Target, an addiction module antidote protein: MKKSVSYKDYLSKSLKDPSAAAEYLNAALEEGNEAFTLALKDVVKALGGSVSHIASQANLNRESLYKTLSVKGNPHLRGLNAIIKSLGLQLHITPRP

Starting design, a 74-residue minibinder: SPMAEAVEQRLLEYLLAGKLAEGVEYLGKEVEKLEATLANAEDTEESRTQNFDLMNMRISLKSFQAIKARLDAQ

Here is the predicted structure of the unmutated complex.
Amino acid sequence: MKKSVSYKDYLSKSLKDPSAAAEYLNAALEEGNEAFTLALKDVVKALGGSVSHIASQANLNRESLYKTLSVKGNPHLRGLNAIIKSLGLQLHITPRP
Amino acid sequence: SPMAEAVEQRLLEYLLAGKLAEGVEYLGKEVEKLEATLANAEDTEESRTQNFDLMNMRISLKSFQAIKARLDAQ
């Protein structure tokens, strides 16, 4: 059964480019933690397939990953780094301008 | 958030009409309006709600720009 293509479906196609995903996440992080969490959910959908797969790769249980990806998520650094690494991405620190 | 969903629906309309540049301009202007409203605003429940809306609009703008970049490259 065919479903209508949504805005999020178009976004997912664009975020399959890892460079685009990284830029999107970095832009969202500048807006704050809630923005970053929302953007991370979009990137997980585009690059990671499913929450269960990402949880397995990051050695997290499903509930912990789901909580991390919620609007009010507040991952500890180890968990965040594991998710980012499982997506084929890497965290970097750069000086502020 | 209802604001974020409304913005995404409006952007989808621009996307389906082939009006990608117009969609960027639309949301860019809405962001600027809200930024101006919030400049020097006091910390109230209303201003906190508007700041959350501004955050969602900025993310939607970035997401739409990502879509536009991909489609323009085709």
């Amino acid at each position: 059964m065919k479903k209508s293509v949504s805005y999020k479906d178009y976004l997912s196609k664009s975020l399959k480019d890892p460079s685009a995903a990284a830029e999107y996440l970095n832009a969202a992080l500048e807006e704050g933690n809630e923005a970053f969490t929302l953007a991370l959910k979009d990137v997980v959908k585009a690059l990671g397939g499913s929450v269960s797969h990402i949880a397995s790769q990051a050695n997290l249980n499903r509930e912990s990953l789901y909580k991390t990806l919620s609007v009010k998520g507040n991952p500890h650094l180890r968990g965040l780094n594991a998710i980012i690494k499982s997506l084929g991405l890497q965290l970097h620190i750069t000086p502020r301008p | 958030s209802p604001m974020a969903e409304a913005v995404e629906q409006r952007l989808l309309e621009y996307l389906l009409a082939g009006k990608l540049a117009e969609g960027v301009e639309y949301l860019g202007k809405e962001v600027e309006k809200l930024e101006a409203t919030l400049a020097n605003a006091e910390d109230t429940e209303e201003s906190r709600t508007q700041n959350f809306d501004l955050m969602n609009m900025r993310i939607s703008l970035k997401s739409f720009q990502a879509i536009k970049a991909r489609l323009d490259a085709q």

The site is mostly helical. On the target, Tyr7, Tyr10, Leu11 and Tyr24 offer aromatic and aliphatic surface, while Glu23, Glu30, Glu31 and Glu34 supply negative charge. The binder starts with Glu8, Leu11, Leu12 and Leu15 of helix 1 against the target's Tyr7 and Tyr10, and its helix 3 extends across the site to the target's Glu34 and Ala35. All structures and changes in binding described here are computational predictions, not experimental observations. Each trial modifies the running best, initially the starting design, and is compared with it.

Trial 1, Glu8Thr + Leu12Ile + Arg58Thr + Ala66Ser, is predicted to be strongly deleterious. The variant has no reliable placement on the target. Glu8 and Arg58 had formed salt bridges with the target's Lys8 and Glu31, which short, uncharged threonines cannot replace, but no single substitution can be blamed.

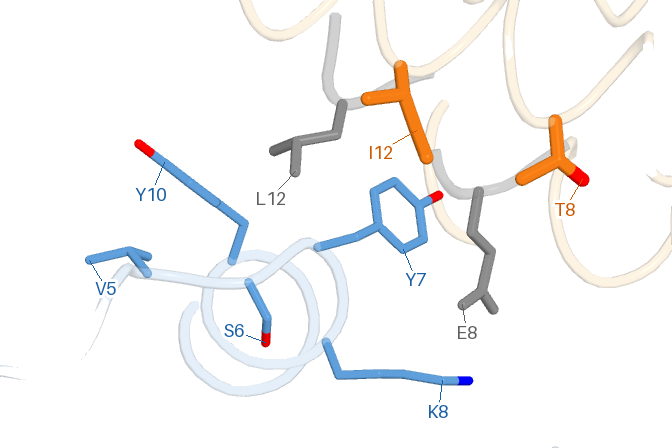
Leu12Ile and Glu8Thr laid onto the earlier pose near target Tyr7, Lys8 and Tyr10, with old side chains gray, new ones orange and target residues blue. In every panel, a dashed line is a polar contact in that particular model; the text goes by what most predictions agree on, which may be fewer bonds.

In trial 2, Glu45Ala is predicted to be neutral. Neither side chain at this helix 3 position touches the target consistently, which probably explains the indifference. The substitution is not kept.

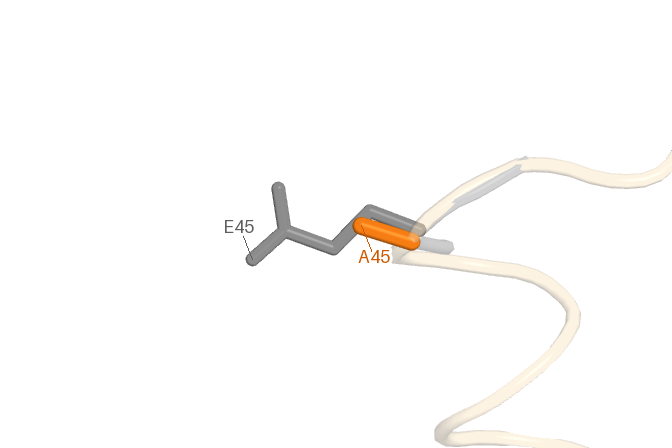
Glu45Ala, with no target residue close enough to draw.

Trial 3 combines Glu8Ser + Leu12Phe + Leu15Phe + Arg70Phe and gives a much poorer predicted binder. Its position on the target is uncertain. The binder's leucines had packed against the target's Tyr10, and Arg70 had hydrogen-bonded to the target's Ser14. Rigid rings may fit badly here, though the salt bridge from Glu8 is removed too.

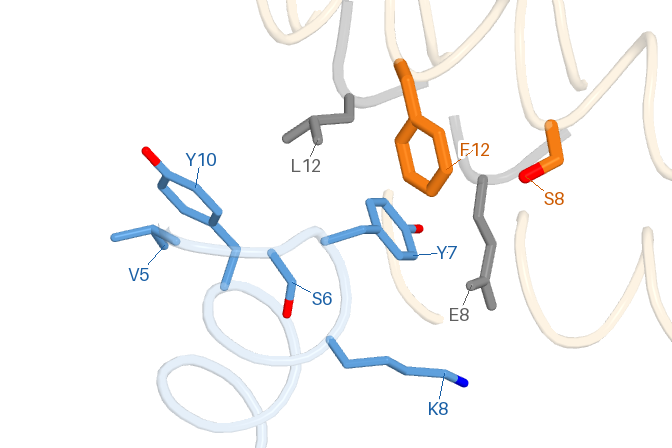
Leu12Phe and Glu8Ser laid onto the earlier pose near target Tyr7, Lys8 and Tyr10.

Gly28Ser, in trial 4, leaves predicted binding essentially unchanged. This helix 2 position makes no lasting target contact as either residue. The binder's Glu8 gains packing against the target's Lys8, to no evident benefit, and the glycine stays.

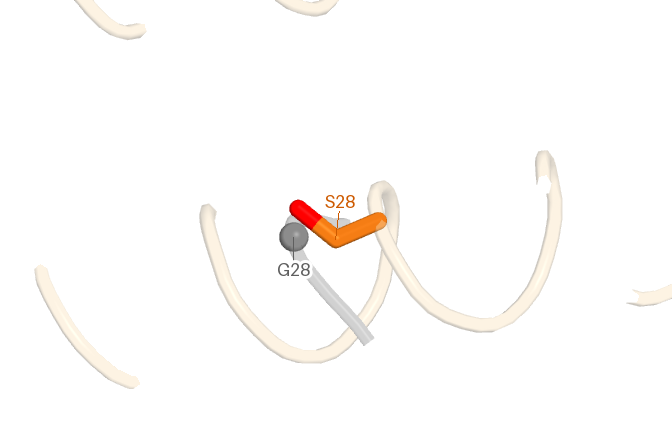
Gly28Ser, with no target residue within drawing distance.

For Ala66Asn in trial 5, the predicted effect is neutral. Alanine grazes the target's Leu11 and Ser14, whereas asparagine grazes its Glu23. Elsewhere, gains such as binder Leu12 meeting target Val5 may offset losses such as the salt bridge from binder Arg58 to target Glu31. The starting design remains the running best.

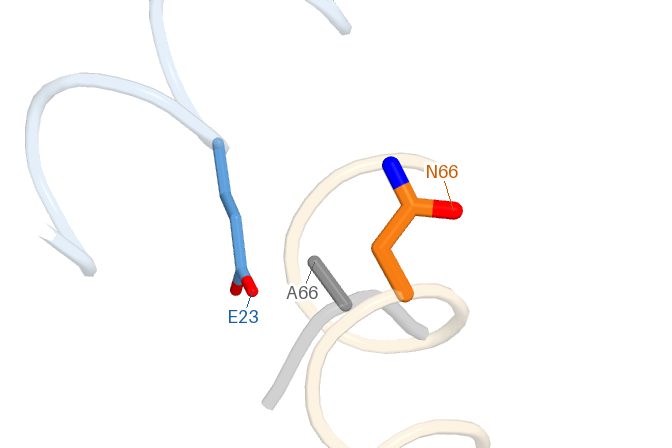
Ala66Asn beside target Glu23.

Trial 6 tests Leu12Gln alone, and the predicted effect is strongly negative. Leucine sits against the target's Tyr7 and Tyr10, and with glutamine no dependable complex emerges. A polar amide is probably a poor replacement for hydrocarbon against these rings.

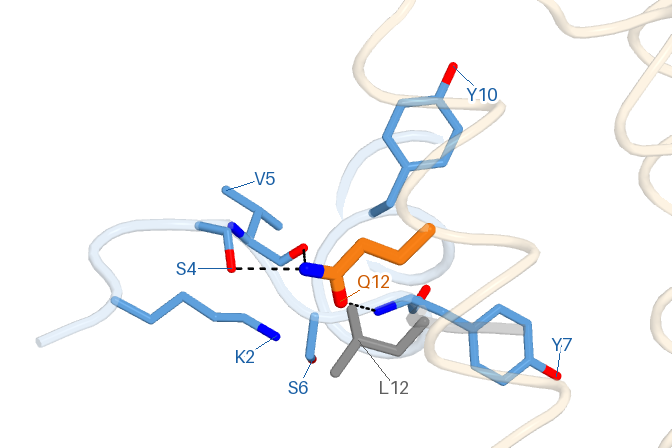
Leu12Gln near target Val5, Ser6, Tyr7 and Tyr10.

Lys62Ile + Ala66Gln + Ile67Gln + Arg70Ser, trial 7, is a far poorer predicted binder. The model cannot place it with confidence. Lys62 had rested on the target's Tyr24 and Ala27, Ile67 on its Tyr7, Tyr10 and Leu11, and Arg70 on its Lys13 and Ser14. Losing nonpolar packing and positive charge could both matter.

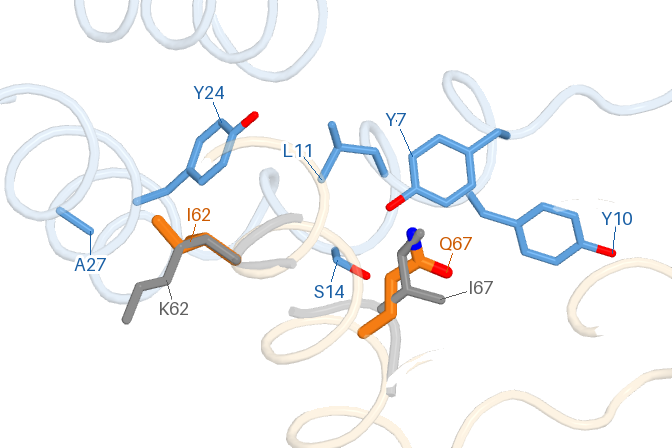
Ile67Gln and Lys62Ile laid onto the earlier pose near target Tyr7, Tyr10, Leu11, Tyr24 and Ala27.

In trial 8, Glu8Ile is predicted to be highly deleterious. Glutamate packs on the target's Tyr7 and pairs with its Lys8, while the isoleucine variant finds no convincing pose. The position seems to suit a flexible side chain with a polar tip better than a branched hydrocarbon.

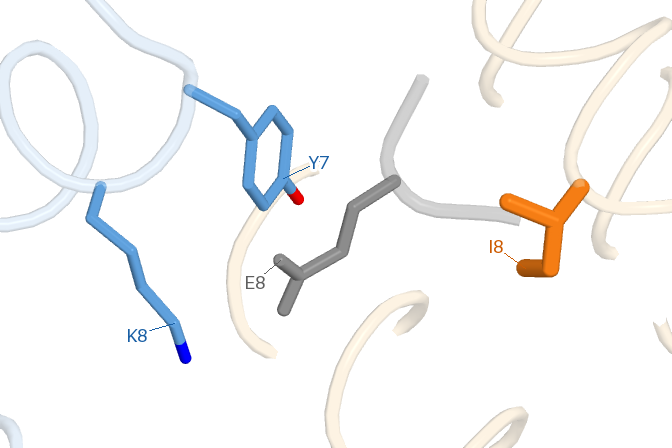
Glu8Ile laid onto the earlier pose beside target Tyr7 and Lys8.

The predicted effect of trial 9, Leu11Ser + Leu15Ser + Leu16Met + Phe52Arg, is also strongly negative. No reliable pose results. The binder's Leu11 and Leu15 had covered the target's Tyr7 and Tyr10, respectively, while Leu16 and Phe52 were marginal. The small, polar serines are plausible culprits, but are not tested separately.

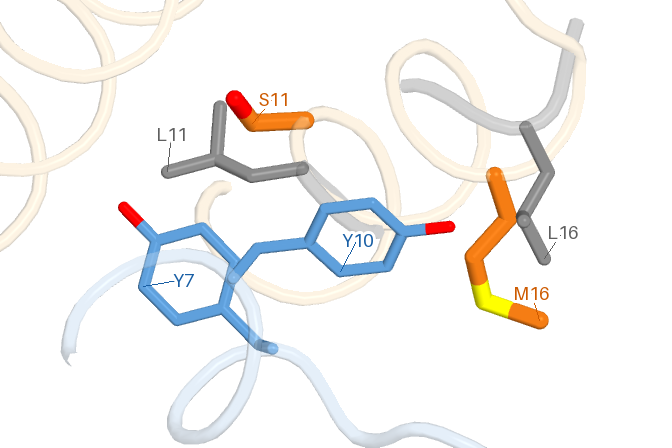
Leu16Met and Leu11Ser laid onto the earlier pose near target Tyr7 and Tyr10.

Trial 10, Leu11Phe + Phe52Val + Lys62Arg + Ser63Lys, yields a better predicted binder and becomes the running best. The pose shifts. Phe11 keeps the contact with the target's Tyr7, and Val52 lightly brushes its Leu38 and Val71. Arg62 lies along the target's Ala27, Glu30 and Glu31, forming a salt bridge with Glu31. Lys63 retains serine's packing on the target's Tyr24 but gives up its contacts with the target's Tyr7 and Leu11. The binder's Gln9 now hydrogen-bonds to the backbone of target Tyr7, and Ser60 trades its backbone hydrogen bond to that tyrosine for one from its side chain. Arginine suits the acidic patch, although credit belongs to the group.

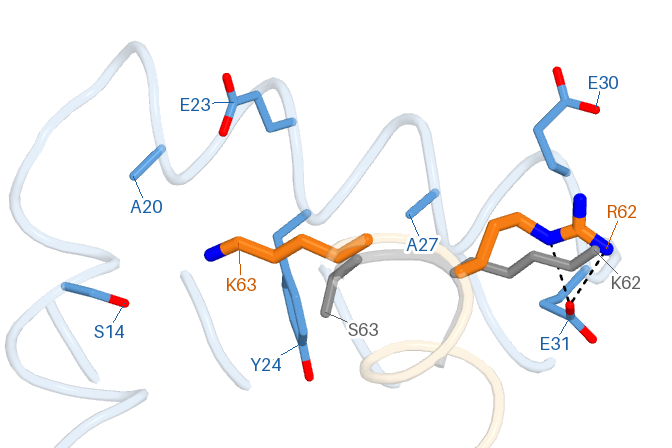
Ser63Lys and Lys62Arg near target Tyr24, Ala27, Glu30 and Glu31.

Arg62Tyr, in trial 11, is predicted to be strongly deleterious. The modelled complex becomes unreliable. Tyrosine has neither the charge nor the flexibility of arginine, suggesting that the target's Glu30 and Glu31 favor a long, positive partner.

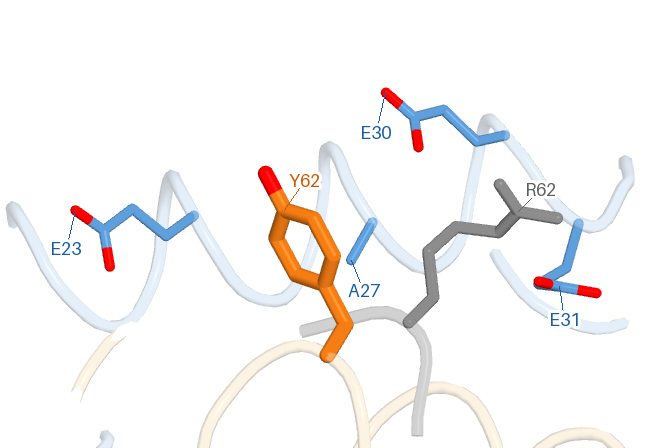
Arg62Tyr near target Glu23, Ala27, Glu30 and Glu31.

Trial 12 pairs Glu8Lys + Arg62Lys, and the predicted effect is sharply negative. Both lysines keep their predecessors' packing, but position 62 loses its salt bridge to the target's Glu31. Charge alone may not replace arginine's broad guanidinium group. The new lysine at position 8 might also repel the target's Lys8, so the cause is unresolved.

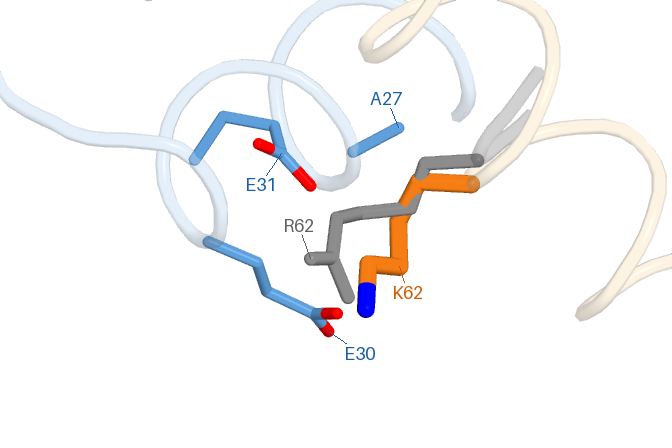
Arg62Lys beside target Ala27, Glu30 and Glu31.

With Glu8Asp + Asn56Asp + Ser60Thr + Ile67Lys, trial 13 produces a much poorer predicted binder. Asp8 still packs on the target's Tyr7, and Thr60 still hydrogen-bonds to it. However, Asp56 brings negative charge close to the target's Asp42, and position 67 loses its faint contact with the target's Glu23. Repulsion is one possible explanation.

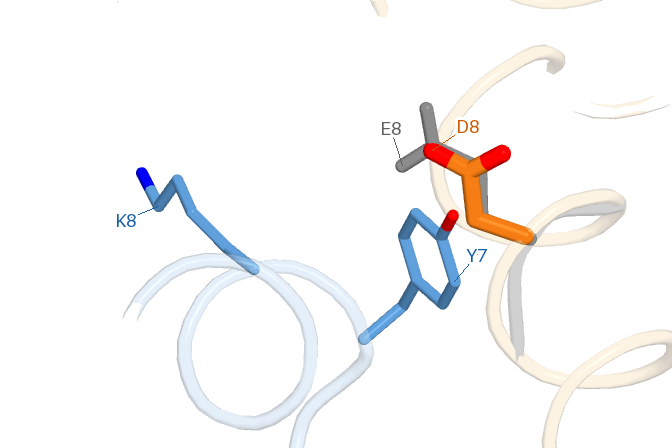
Glu8Asp beside target Tyr7 and Lys8.

In trial 14, Lys63Leu is predicted to be beneficial, and it is carried forward. Lysine packs only on the target's Tyr24, while leucine also reaches its Ala20, suggesting a preference for a nonpolar side chain. The pose shifts again, bringing the binder's Leu12, Leu15 and Leu16 against the target's Ser6, Tyr7 and Tyr10, respectively. Binder Gln9 loses its hydrogen bond, and Met55 leaves the target's Glu34 and Leu38.

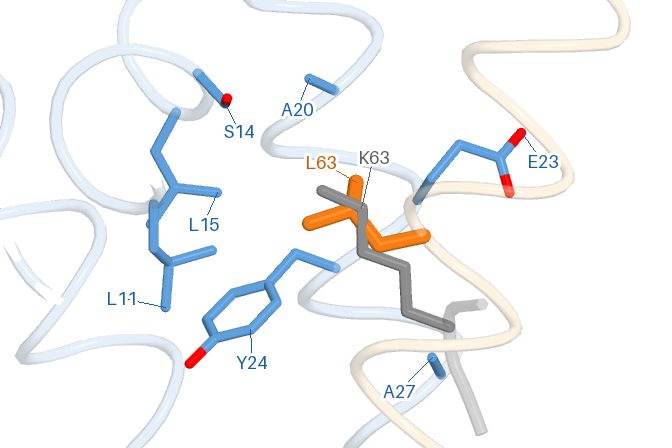
Lys63Leu among target Leu11, Leu15, Ala20 and Tyr24.

Ser60Ile, trial 15, has a strongly negative predicted effect. Serine hydrogen-bonds to the target's Tyr7, whereas isoleucine can only pack against it. The binder moves, and although Gln9 gains hydrogen bonds to the target backbone, binder Phe11 and Leu15 lose contact with that tyrosine. A small hydroxyl-bearing residue may help hold the ring where helix 1 can cover it.

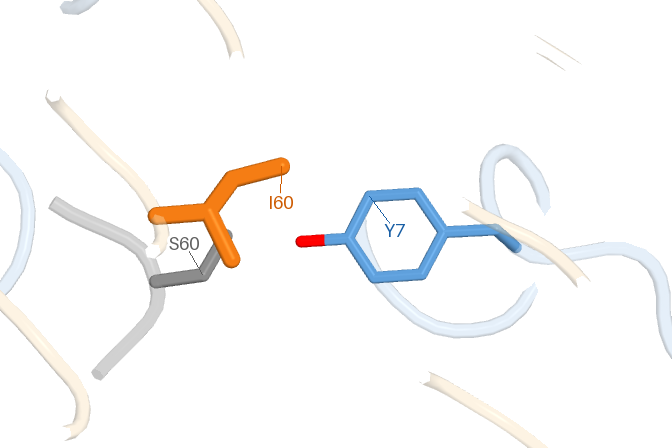
Ser60Ile beside target Tyr7.

For trial 16, Leu63Trp + Phe64Tyr, the predicted effect is positive, giving a new running best. Tryptophan gives up the target's Ala20 but spreads over its Leu11, Leu15, Glu23 and Tyr24. Tyr64 only skims the target's Tyr7 and Tyr10, on which phenylalanine had packed. Among other adjustments, the binder's Gln9 regains its hydrogen bond to the backbone of target Tyr7, while binder Leu15 loses that residue. The broad indole ring is a plausible source of the gain, but the pair is only tested together.

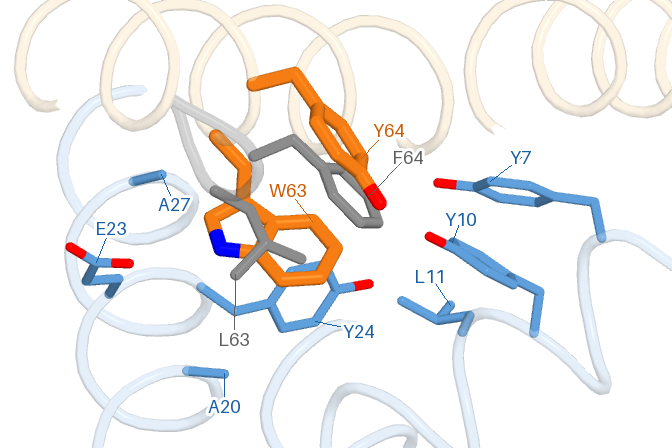
Leu63Trp and Phe64Tyr near target Tyr7, Tyr10, Leu11, Glu23 and Tyr24.

Trial 17, Glu8Gln + Leu16Glu + Met55Leu + Arg70Asn, is predicted to be neutral and is not kept. Gln8 preserves packing on the target's Tyr7, and Leu55 retains the target's Glu34 and Leu38 but not Ala35. Position 16 loses a slight contact with the target's Tyr10, and position 70 its salt bridge with the target's Glu23. Neither these contacts nor the charge at position 8 seems essential in this design, though opposing effects could cancel.

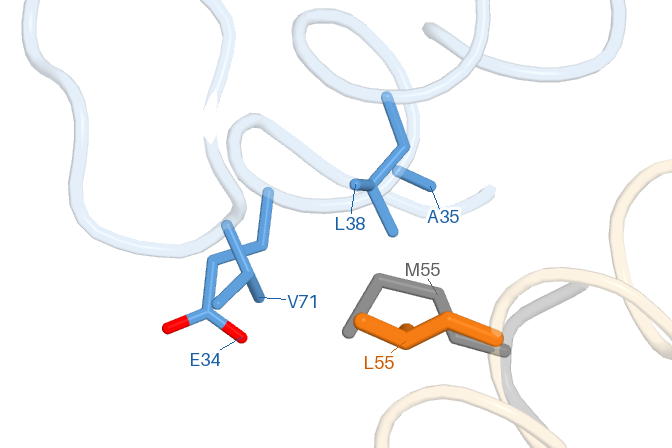
Met55Leu near target Glu34, Ala35, Leu38 and Val71.

The overall best comes from trial 16 and carries Leu11Phe + Phe52Val + Lys62Arg + Ser63Trp + Phe64Tyr relative to the start. It is a far better predicted binder than the starting design, with a confidently modelled interface.

Final design: SPMAEAVEQRFLEYLLAGKLAEGVEYLGKEVEKLEATLANAEDTEESRTQNVDLMNMRISLRWYQAIKARLDAQ

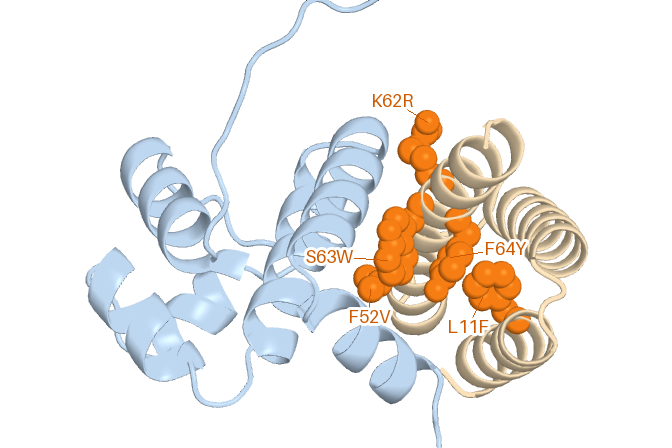
The final complex, with the target pale blue, the binder pale orange and side chains that differ from the start as orange spheres.

For this target, the predictions favor nonpolar cover over its Tyr7 and Tyr10, supplied by the binder's Phe11, Leu12 and Leu15. They also favor polar partners around target Tyr7: a small hydrogen-bonding serine at binder position 60, and a long glutamate, or possibly glutamine, at position 8. Binder position 63 does best with a large hydrophobic side chain against the target's Leu11, Leu15 and Tyr24, with leucine preferred to lysine and tryptophan best in combination with Tyr64. Position 62 favors arginine, which ends up forming salt bridges with the target's Glu30 and Glu31. The binder's Met55, Arg58 and Ile59 complete the packing along helix 3.

The clearest things to avoid, according to the predictions, are a polar amide at binder position 12, a branched hydrocarbon at 8 or 60, and an uncharged ring at 62. More tentatively, they argue against stripping hydrophobic bulk from helix 1 or placing an acid near the target's Asp42.